How does a protein grip a surface that mixes charged, polar and greasy side chains? The site we are looking at is largely helical, with glutamates, an arginine and two histidines close to small hydrophobic residues. Covering it means displacing water, which is costly wherever a polar group is left without a partner.

The target is a DUF7344 domain-containing protein from Halomicroarcula, possibly just one domain of it, and the binder is a nanobody. The structures are all computed, so read every effect on binding as a prediction drawn from models, not a measurement.

Target sequence: MSNTTTVRSDGWGELAHLSANERYRLLASDRRRVLLDALKETTVPTALASLATEVAAREEGVDAGDDEAVERVAVTLHHNHLPRMEDADLLRYDATTNCVVAESVSME

Starting nanobody: QVQLQESGGGLVAAGGSLRLSCAASGNTFNIVNRGWYRQAPGKERELVASISSRGRTDYADSVKGRFTISRDNAKNTVYLAMASLKPEDTAVYYCAAVERTSPSPYFSGLKLKSYWGQGTQVTVSS

Co-folded model of the target and the binder:
């Protein structure tokens, strides 16, 4: 049986290396919480456009069929949310290729 | 290719006002978002305000009601009007632009490229 204990189906175990204050600040954004949940259901590497579409589909009040709405989500992921998550060692985001290329969950 | 140039930073007393400008040059046809970010010493860069090509605005909660982003398309310039300034607003302010570089719309795969200004210091004294 493989050891995948750092991946949890519904919890925030991937944040266990953060202090309580860091975790609180990261989870204060509703969009970042939706993004974290979306990442659990995607395989890396994954494109910004795919993540933005998935986030838009999960958010109330966002029409995921509206290209402009999805683009607005993508801008916030690119400029704000993905860099913050990278700074917290949750993932690696390649801003040049617009891809999440790794998830830093196996820090044994 | 897009070049951004900020101006308008400086020292201001608490309660005062300041207006930042960000002039863009180069080909801005595919710019879909312009905005302002700030970074205080020892802190992460954070969004302050942004405006889309269609005029939709977004603000950080900490600045709502005090800051206003606007644009002048004839001058290719975006402004940040800052009022009721607090010492906590002290930071280097960067303007940013996002270009959509994706090809045809029938091939999905939104691609974004960011451009940043050099930053302008805003210092709010008590």
């Amino acid at each position: 049986m493989s050891n995948t204990t750092t991946v949890r189906s519904d919890g925030w175990g991937e944040l266990a290396h953060l202090s309580a204050n860091e975790r609180y600040r990261l989870l204060a954004s509703d969009r970042r919480r939706v993004l974290l949940d979306a990442l659990k259901e995607t395989t890396v590497p994954t494109a910004l456009a795919s993540l933005a579409t998935e986030v838009a589909a999960r958010e109330e009040g966002v029409d995921a069929g509206d290209d402009e709405a999805v683009e607005r989500v993508a801008v916030t992921l690119h400029h704000n949310h993905l860099p913050r998550m990278e700074d917290a060692d949750l993932l690696r985001y390649d801003a040049t290729t617009n891809c999440v290329v790794a998830e830093s969950v196996s820090m044994e | 290719q897009v070049q951004l140039q900020e101006s308008g930073g400086g020292l201001v007393a608490a309660g005062g006002s300041l207006r930042l400008s960000c002039a863009a040059s180069g080909n801005t046809f595919n710019i879909v978002n312009r905005g302002w970010y700030r970074q205080a010493p020892g802190k992460e860069r954070e969004l302050v305000a942004s405006i889309s090509s269609r005029g939709r605005t977004d603000y950080a909660d900490s600045v709502k009601g005090r800051f206003t982003i606007s644009r002048d398309n004839a001058k290719n310039t975006v402004y940040l009007a800052m009022a009721s300034l607090k010492p906590e607003d002290t930071a280097v302010y960067y303007c940013a632009a996002v270009e959509r570089t994706s090809p045809s719309p029938y091939f999905s795969g939104l691609k974004l490229k960011s451009y940043w200004g050099q930053g302008t210091q805003v210092t709010v004294s008590s």

Numbering runs sequentially along each chain, with no antibody scheme. Each variant carries one edit to the nanobody and is compared with the running best, initially the starting design.

## Variant 1: Arg100 to His

We begin in the binder's CDR3 loop with Arg100 to His, and the predicted effect is negative. The arginine forms a salt bridge with Glu71 on a target helix, whereas the histidine variant cannot be placed with confidence. Histidine is shorter and mostly neutral, so it is probably a poor partner for that carboxylate.

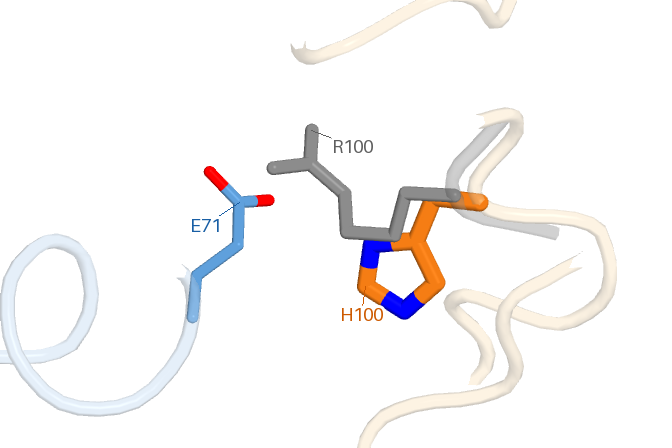
Arg100 to His beside target Glu71, with the old side chain gray, the new one orange and target residues blue. Throughout, dashed lines are the polar contacts of just the one model drawn; only those that persist from model to model count as bonds in the text.

## Variant 2: Arg54 to Phe

Over in CDR2, Arg54 to Phe ranks worse. The arginine lies against the target's Glu68 and pairs with its charge. With phenylalanine, no reliable arrangement of the complex emerges. An aromatic ring offers bulk but cannot form a salt bridge, which is the likely problem.

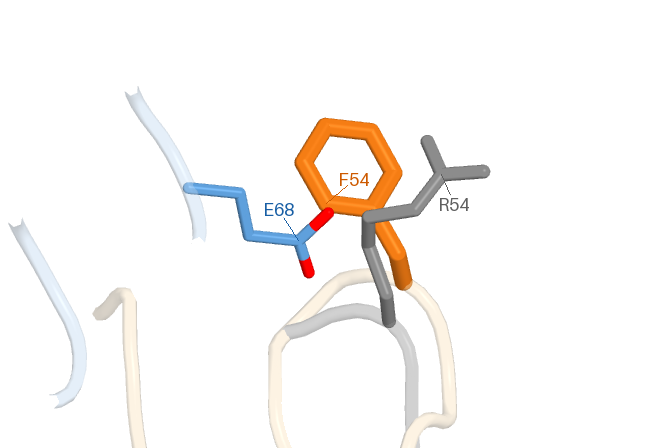
Arg54 to Phe, shown with target Glu68.

## Variant 3: Leu112 to Lys

Leu112 to Lys, in CDR3, comes out behind in the prediction. The leucine nestles among the target's Leu48, Ala74 and Val75, while its backbone hydrogen-bonds to Asn98 on a target strand. The lysine variant has no dependable fit, presumably because burying a charge among those nonpolar side chains is expensive.

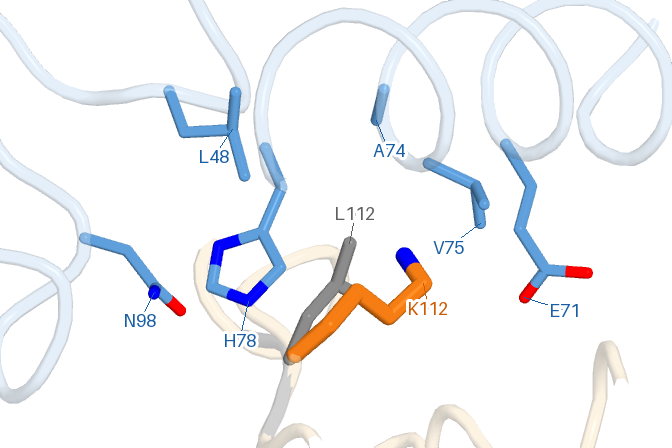
Leu112 to Lys, with the variant overlaid on the earlier design's pose, near target Leu48, Ala74, Val75 and Asn98.

## Variant 4: Gly109 to Thr

With Gly109 to Thr, also in CDR3, the ranking is essentially unchanged. Neither residue keeps up a contact with the target. The binder's Leu112 picks up a contact with target His78, but that brings no clear benefit, and the edit is not kept.

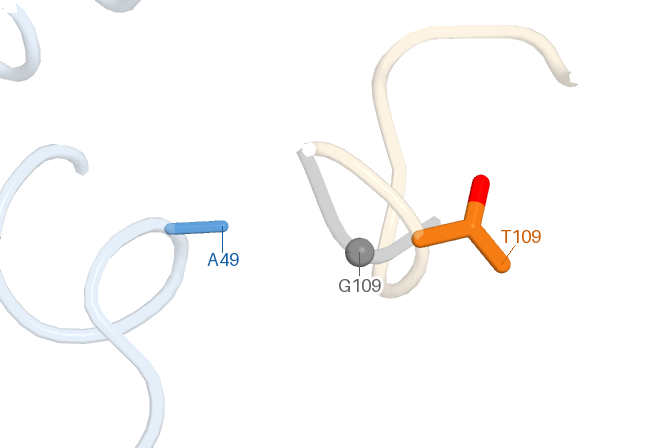
Gly109 to Thr, shown with target Ala49.

## Variant 5: Arg54 to Lys

Back in CDR2, Arg54 to Lys comes out about level in the prediction. Lysine retains both the packing and the salt bridge with target Glu68, and binder Leu112 again reaches target His78. Set beside the phenylalanine result, this suggests that position 54 needs a positive charge and that either basic residue can supply it. The running best keeps its arginine.

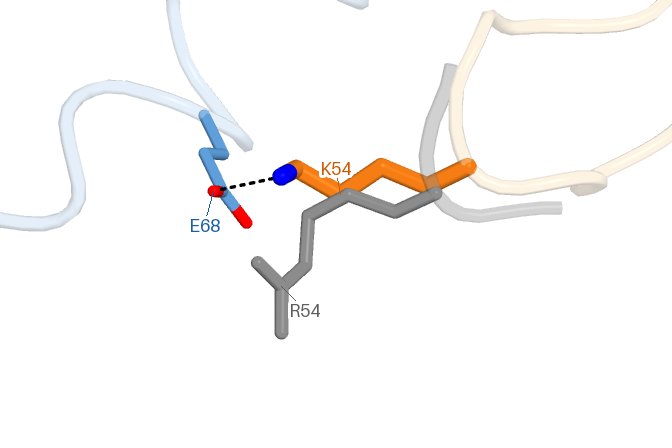
Arg54 to Lys, shown with target Glu68.

## Variant 6: Ser114 to Thr

Near the end of CDR3 we try Ser114 to Thr, and predicted binding is weaker. The serine hydrogen-bonds to both His78 and His79 of the target and sits snugly against the latter. Threonine keeps the hydroxyl, yet the placement of the binder becomes uncertain. Its extra methyl group may crowd the histidines or turn the hydroxyl away from them.

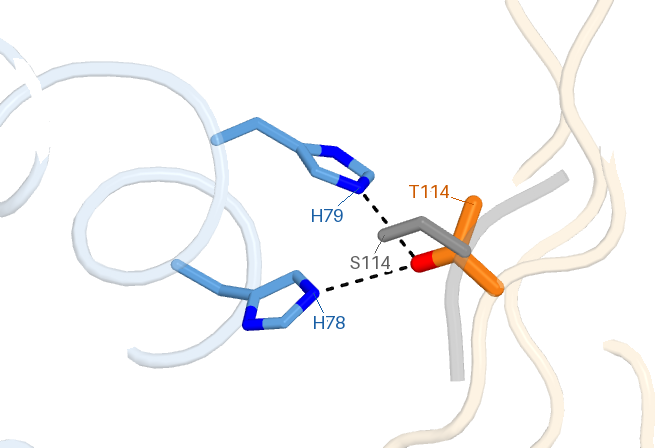
Ser114 to Thr beside target His78 and His79.

## Variant 7: Leu112 to Phe

When CDR3 carries Leu112 to Phe, the modelled interface deteriorates. Where leucine fits against target Leu48, Ala74 and Val75, phenylalanine yields no trustworthy complex. Both are hydrophobic, so greasiness alone is apparently not enough. The large, flat ring may not fit a space that suits a branched aliphatic side chain.

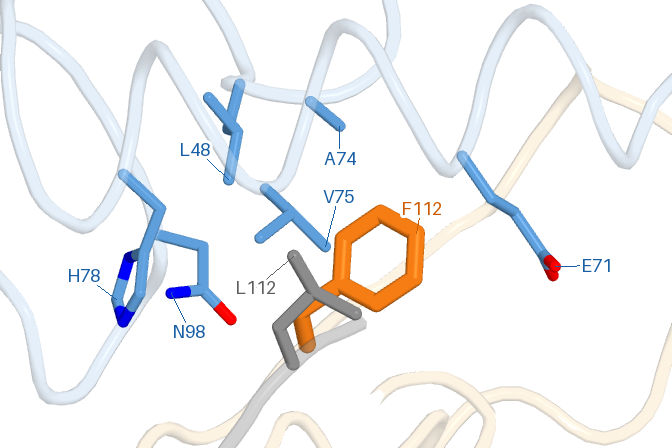
Leu112 to Phe among target Leu48, Ala74, Val75 and His78.

## Variant 8: Phe107 to Ile

Phe107 to Ile, in the middle of CDR3, ranks far better. The phenylalanine makes no lasting contact with the target, while isoleucine rests against Asp67, Val70 and Glu71. Elsewhere, binder Leu112 gains target His78, and binder Ser114 loses its packing against target His79 but keeps its hydrogen bonds.

The more compact side chain plausibly lets the loop settle against the valine and the carbon portions of the two acidic residues. This variant becomes the running best.

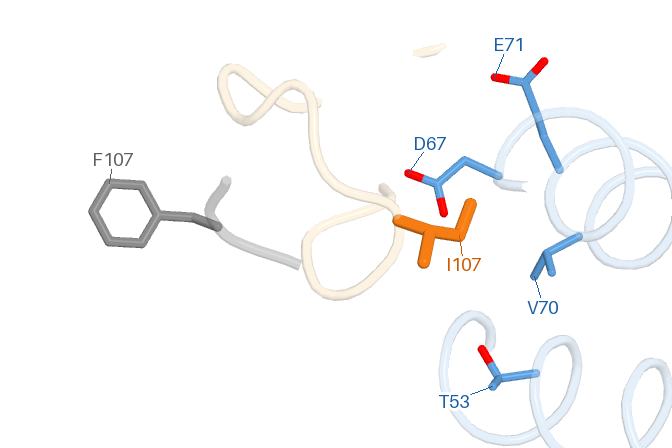
Phe107 to Ile, with the old binder overlaid on the new pose, near target Thr53, Asp67, Val70 and Glu71.

## Variant 9: Leu110 to Glu

Three residues along the loop, Leu110 to Glu has a strongly negative predicted effect. The leucine only grazes the target's Ala49, Glu71, Ala74 and Asn98, yet with glutamate the model finds no convincing way to seat the binder. A carboxylate here would face two alanines and another negative charge, which probably explains the damage.

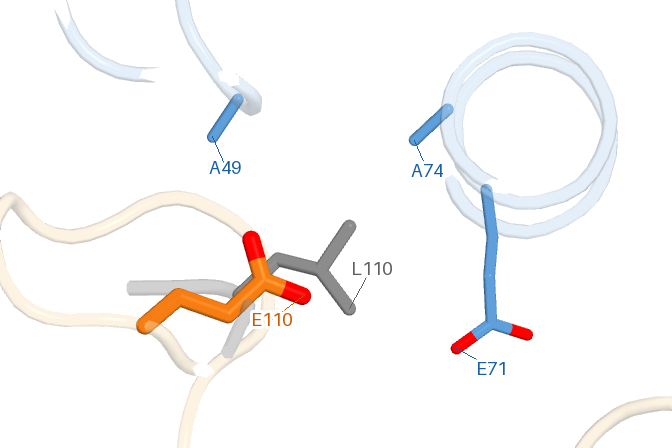
Leu110 to Glu near target Ala49, Glu71 and Ala74.

## Variant 10: Leu110 to Phe

At the same CDR3 position we try Leu110 to Phe, and the modelled interface improves. The leucine's glancing contacts give way to real packing against target Ala49, Val70, Glu71 and Ala74. There is a trade: binder Ile107 lets go of target Asp67 and Val70, and binder Val98 lets go of target His79.

Alanines leave room above them, and the ring seems to cover a mostly nonpolar patch that leucine underfills and glutamate does not suit. The running best now carries Ile107 and Phe110.

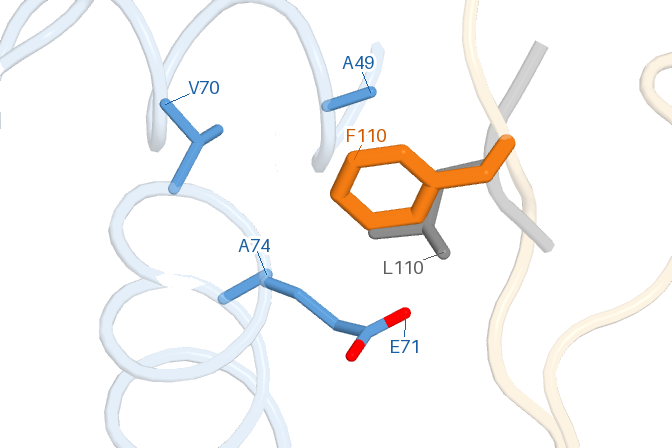
Leu110 to Phe with target Ala49, Val70, Glu71 and Ala74.

## Variant 11: Arg100 to Tyr

Arg100 to Tyr, in CDR3, comes out far behind in the prediction. In the running best, the arginine both leans on target Glu71 and forms a salt bridge with it. Tyrosine keeps the contact but loses the ion pair. As with histidine, the inference is that occupying the space does not make up for the missing charge.

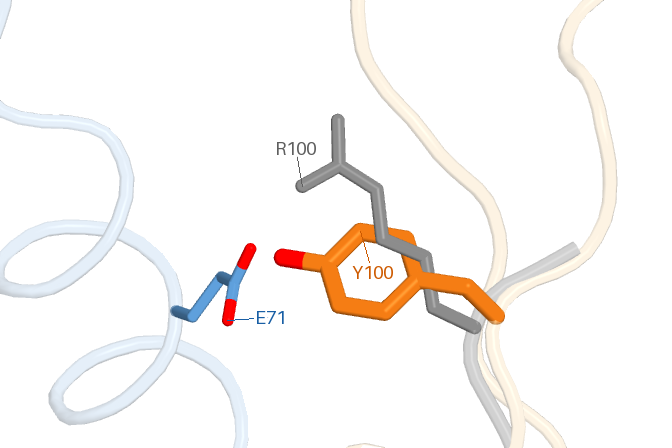
Arg100 to Tyr beside target Glu71.

## Variant 12: Gly109 to Ser

Gly109 to Ser leaves predicted binding much as it was. The glycine now just brushes target Ala49, and serine has no persistent contact at all. Together with the threonine result, this suggests that this CDR3 position tolerates small polar side chains but gains nothing from them. Glycine stays.

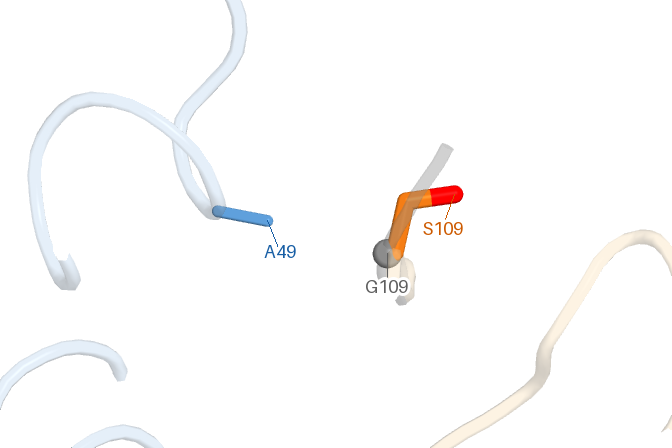
Gly109 to Ser, shown with target Ala49.

## Variant 13: Leu112 to Gln

For Leu112 to Gln in CDR3, predicted binding is much weaker. The leucine by now touches target Leu48, Ala74, Val75 and His78, and retains its backbone hydrogen bond to Asn98. With glutamine, the binder's position is unresolved. A charge, a ring and a neutral amide have each fared worse here, suggesting that both leucine's shape and its nonpolar character matter.

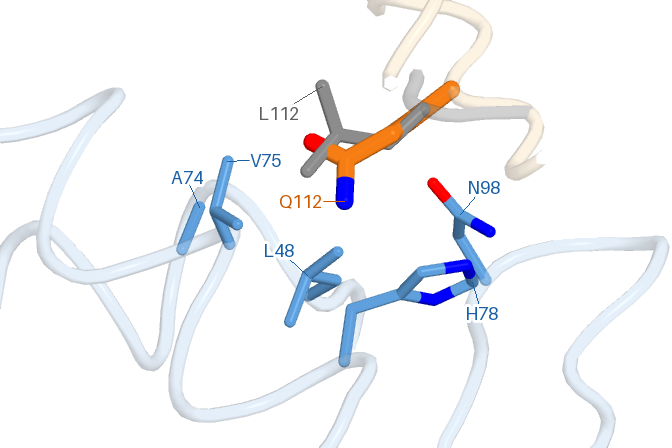
Leu112 to Gln, with the variant overlaid on the earlier design's pose, near target Leu48, Ala74, Val75, His78 and Asn98.

## Variant 14: Val98 to Phe

At the base of CDR3, Val98 to Phe ranks far worse. The valine touches target Val75, and phenylalanine keeps that contact while adding His79. However, binder Ser114 loses its hydrogen bond to that same histidine. The ring may be disturbing a polar arrangement worth more than the added packing.

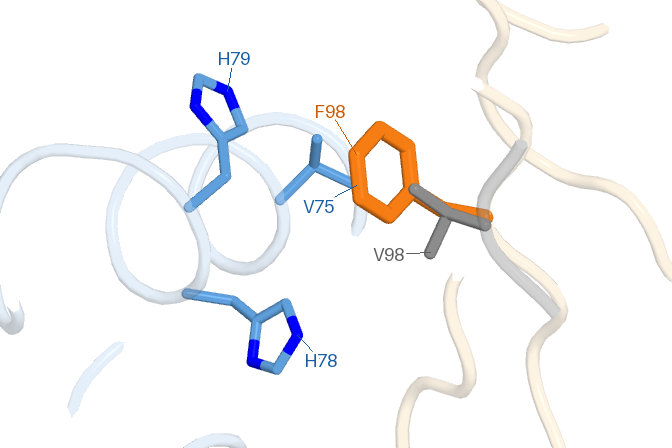
Val98 to Phe near target Val75, His78 and His79.

## Variant 15: Ser114 to Asn

With Ser114 to Asn, late in CDR3, the modelled interface deteriorates sharply. Serine bonds to target His78 and His79 and, in this running best, again lies close against His79. The asparagine variant gives no credible docked structure. Like threonine, asparagine can form hydrogen bonds but is larger than serine, so space and geometry are the likely limits.

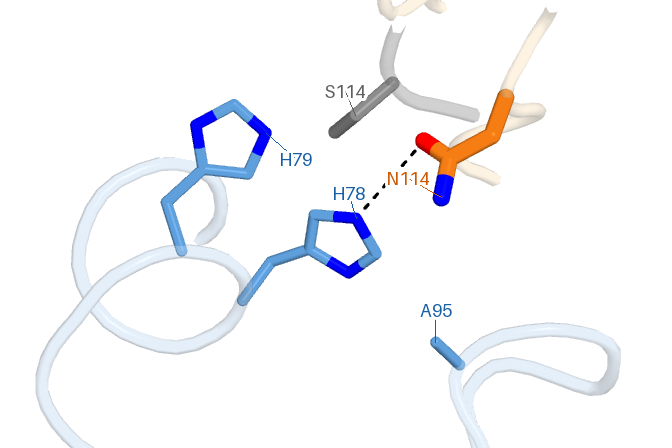
Ser114 to Asn with target His78, His79 and Ala95.

## Variant 16: Asn33 to Pro

In CDR1, the predicted effect of Asn33 to Pro is strongly negative. The asparagine rests against target Val75, and with proline the complex cannot be modelled reliably. One lost contact hardly explains so large a drop. Proline restricts the backbone and removes its amide hydrogen, so it may distort the loop.

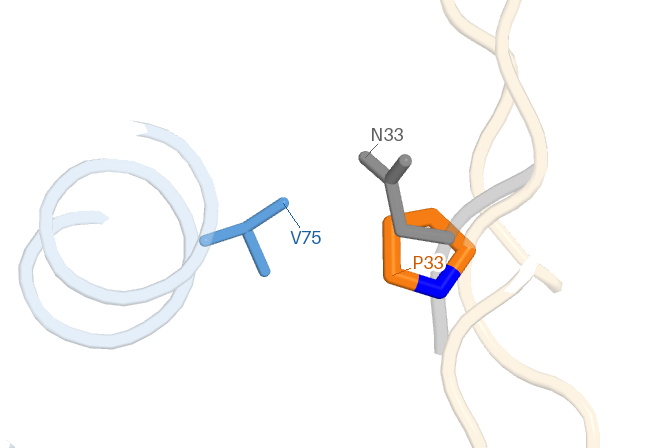
Asn33 to Pro beside target Val75.

## Variant 17: Lys111 to Arg

Lys111 to Arg, in CDR3, ranks about the same. In this model both side chains merely skim the target's Thr97 and Asn98. With the charge preserved and no closer contact made, there seems little to choose between them, and lysine is retained.

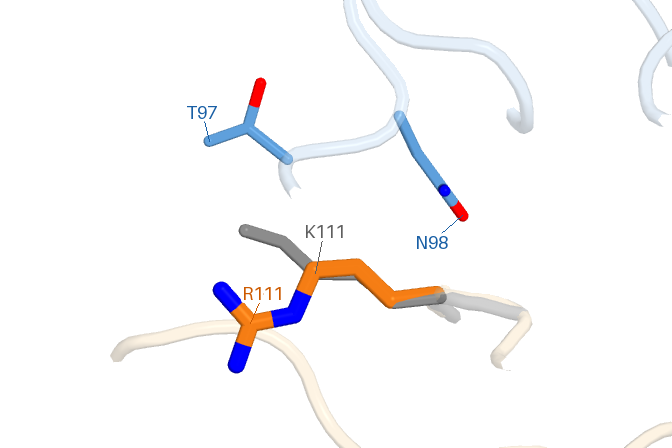
Lys111 to Arg near target Thr97 and Asn98.

## Variant 18: Arg100 to Lys

With Arg100 to Lys in CDR3, predicted binding is stronger. Lysine preserves both the packing and the salt bridge with target Glu71, the charge pairing that histidine and tyrosine are ill equipped to make. The contacts do not explain its advantage over arginine, though its slimmer tip may fit more easily. The edit is carried forward.

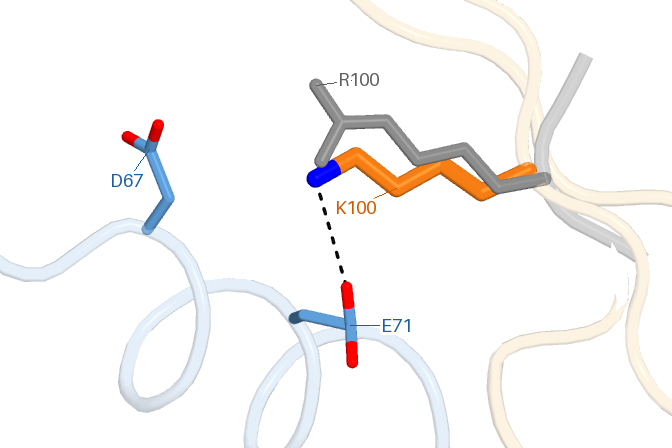
Arg100 to Lys with target Asp67 and Glu71.

## What this target wants

The best design overall combines Phe107 to Ile, Leu110 to Phe and Arg100 to Lys. It ranks far better than the start, and its interface is predicted with confidence.

Final nanobody: QVQLQESGGGLVAAGGSLRLSCAASGNTFNIVNRGWYRQAPGKERELVASISSRGRTDYADSVKGRFTISRDNAKNTVYLAMASLKPEDTAVYYCAAVEKTSPSPYISGFKLKSYWGQGTQVTVSS

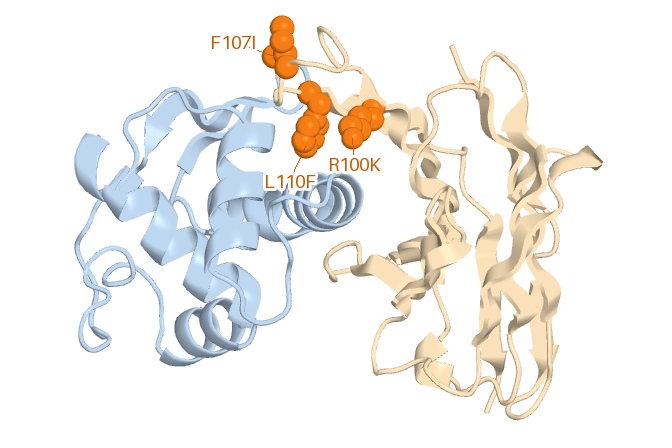
The whole final complex, with the target pale blue, the binder pale orange and the side chains that differ from the start as orange spheres.

The predictions favor positive charges facing the target's glutamates: arginine or lysine at binder position 54 for Glu68, and preferably lysine at 100 for Glu71. The final model also shows binder Ser52 hydrogen-bonding to target Glu68 and binder Glu44 pairing with target Arg84, although neither binder position is tested by an edit.

For the nonpolar surface, they favor binder Phe110 over target Ala49, Val70 and Ala74, and binder Leu112 against target Leu48, Ala74, Val75 and His78. Isoleucine is preferred to phenylalanine at binder position 107, though it has no steady contact in the final model and may help by shaping the loop.

At the target's histidine pair, the favored partner is the small hydroxyl of binder Ser114, with the untested framework residues Tyr37 and Trp116 also meeting His79. Binder Val98 and Asn33 are best left against target Val75, while positions 109 and 111 accept the modest edits tried without gain.

What the predictions advise against in the binder is losing the charge at 54 or 100, placing an acid at 110, putting a charged, polar or aromatic residue at 112, adding bulk at 98 or 114, and introducing proline at 33.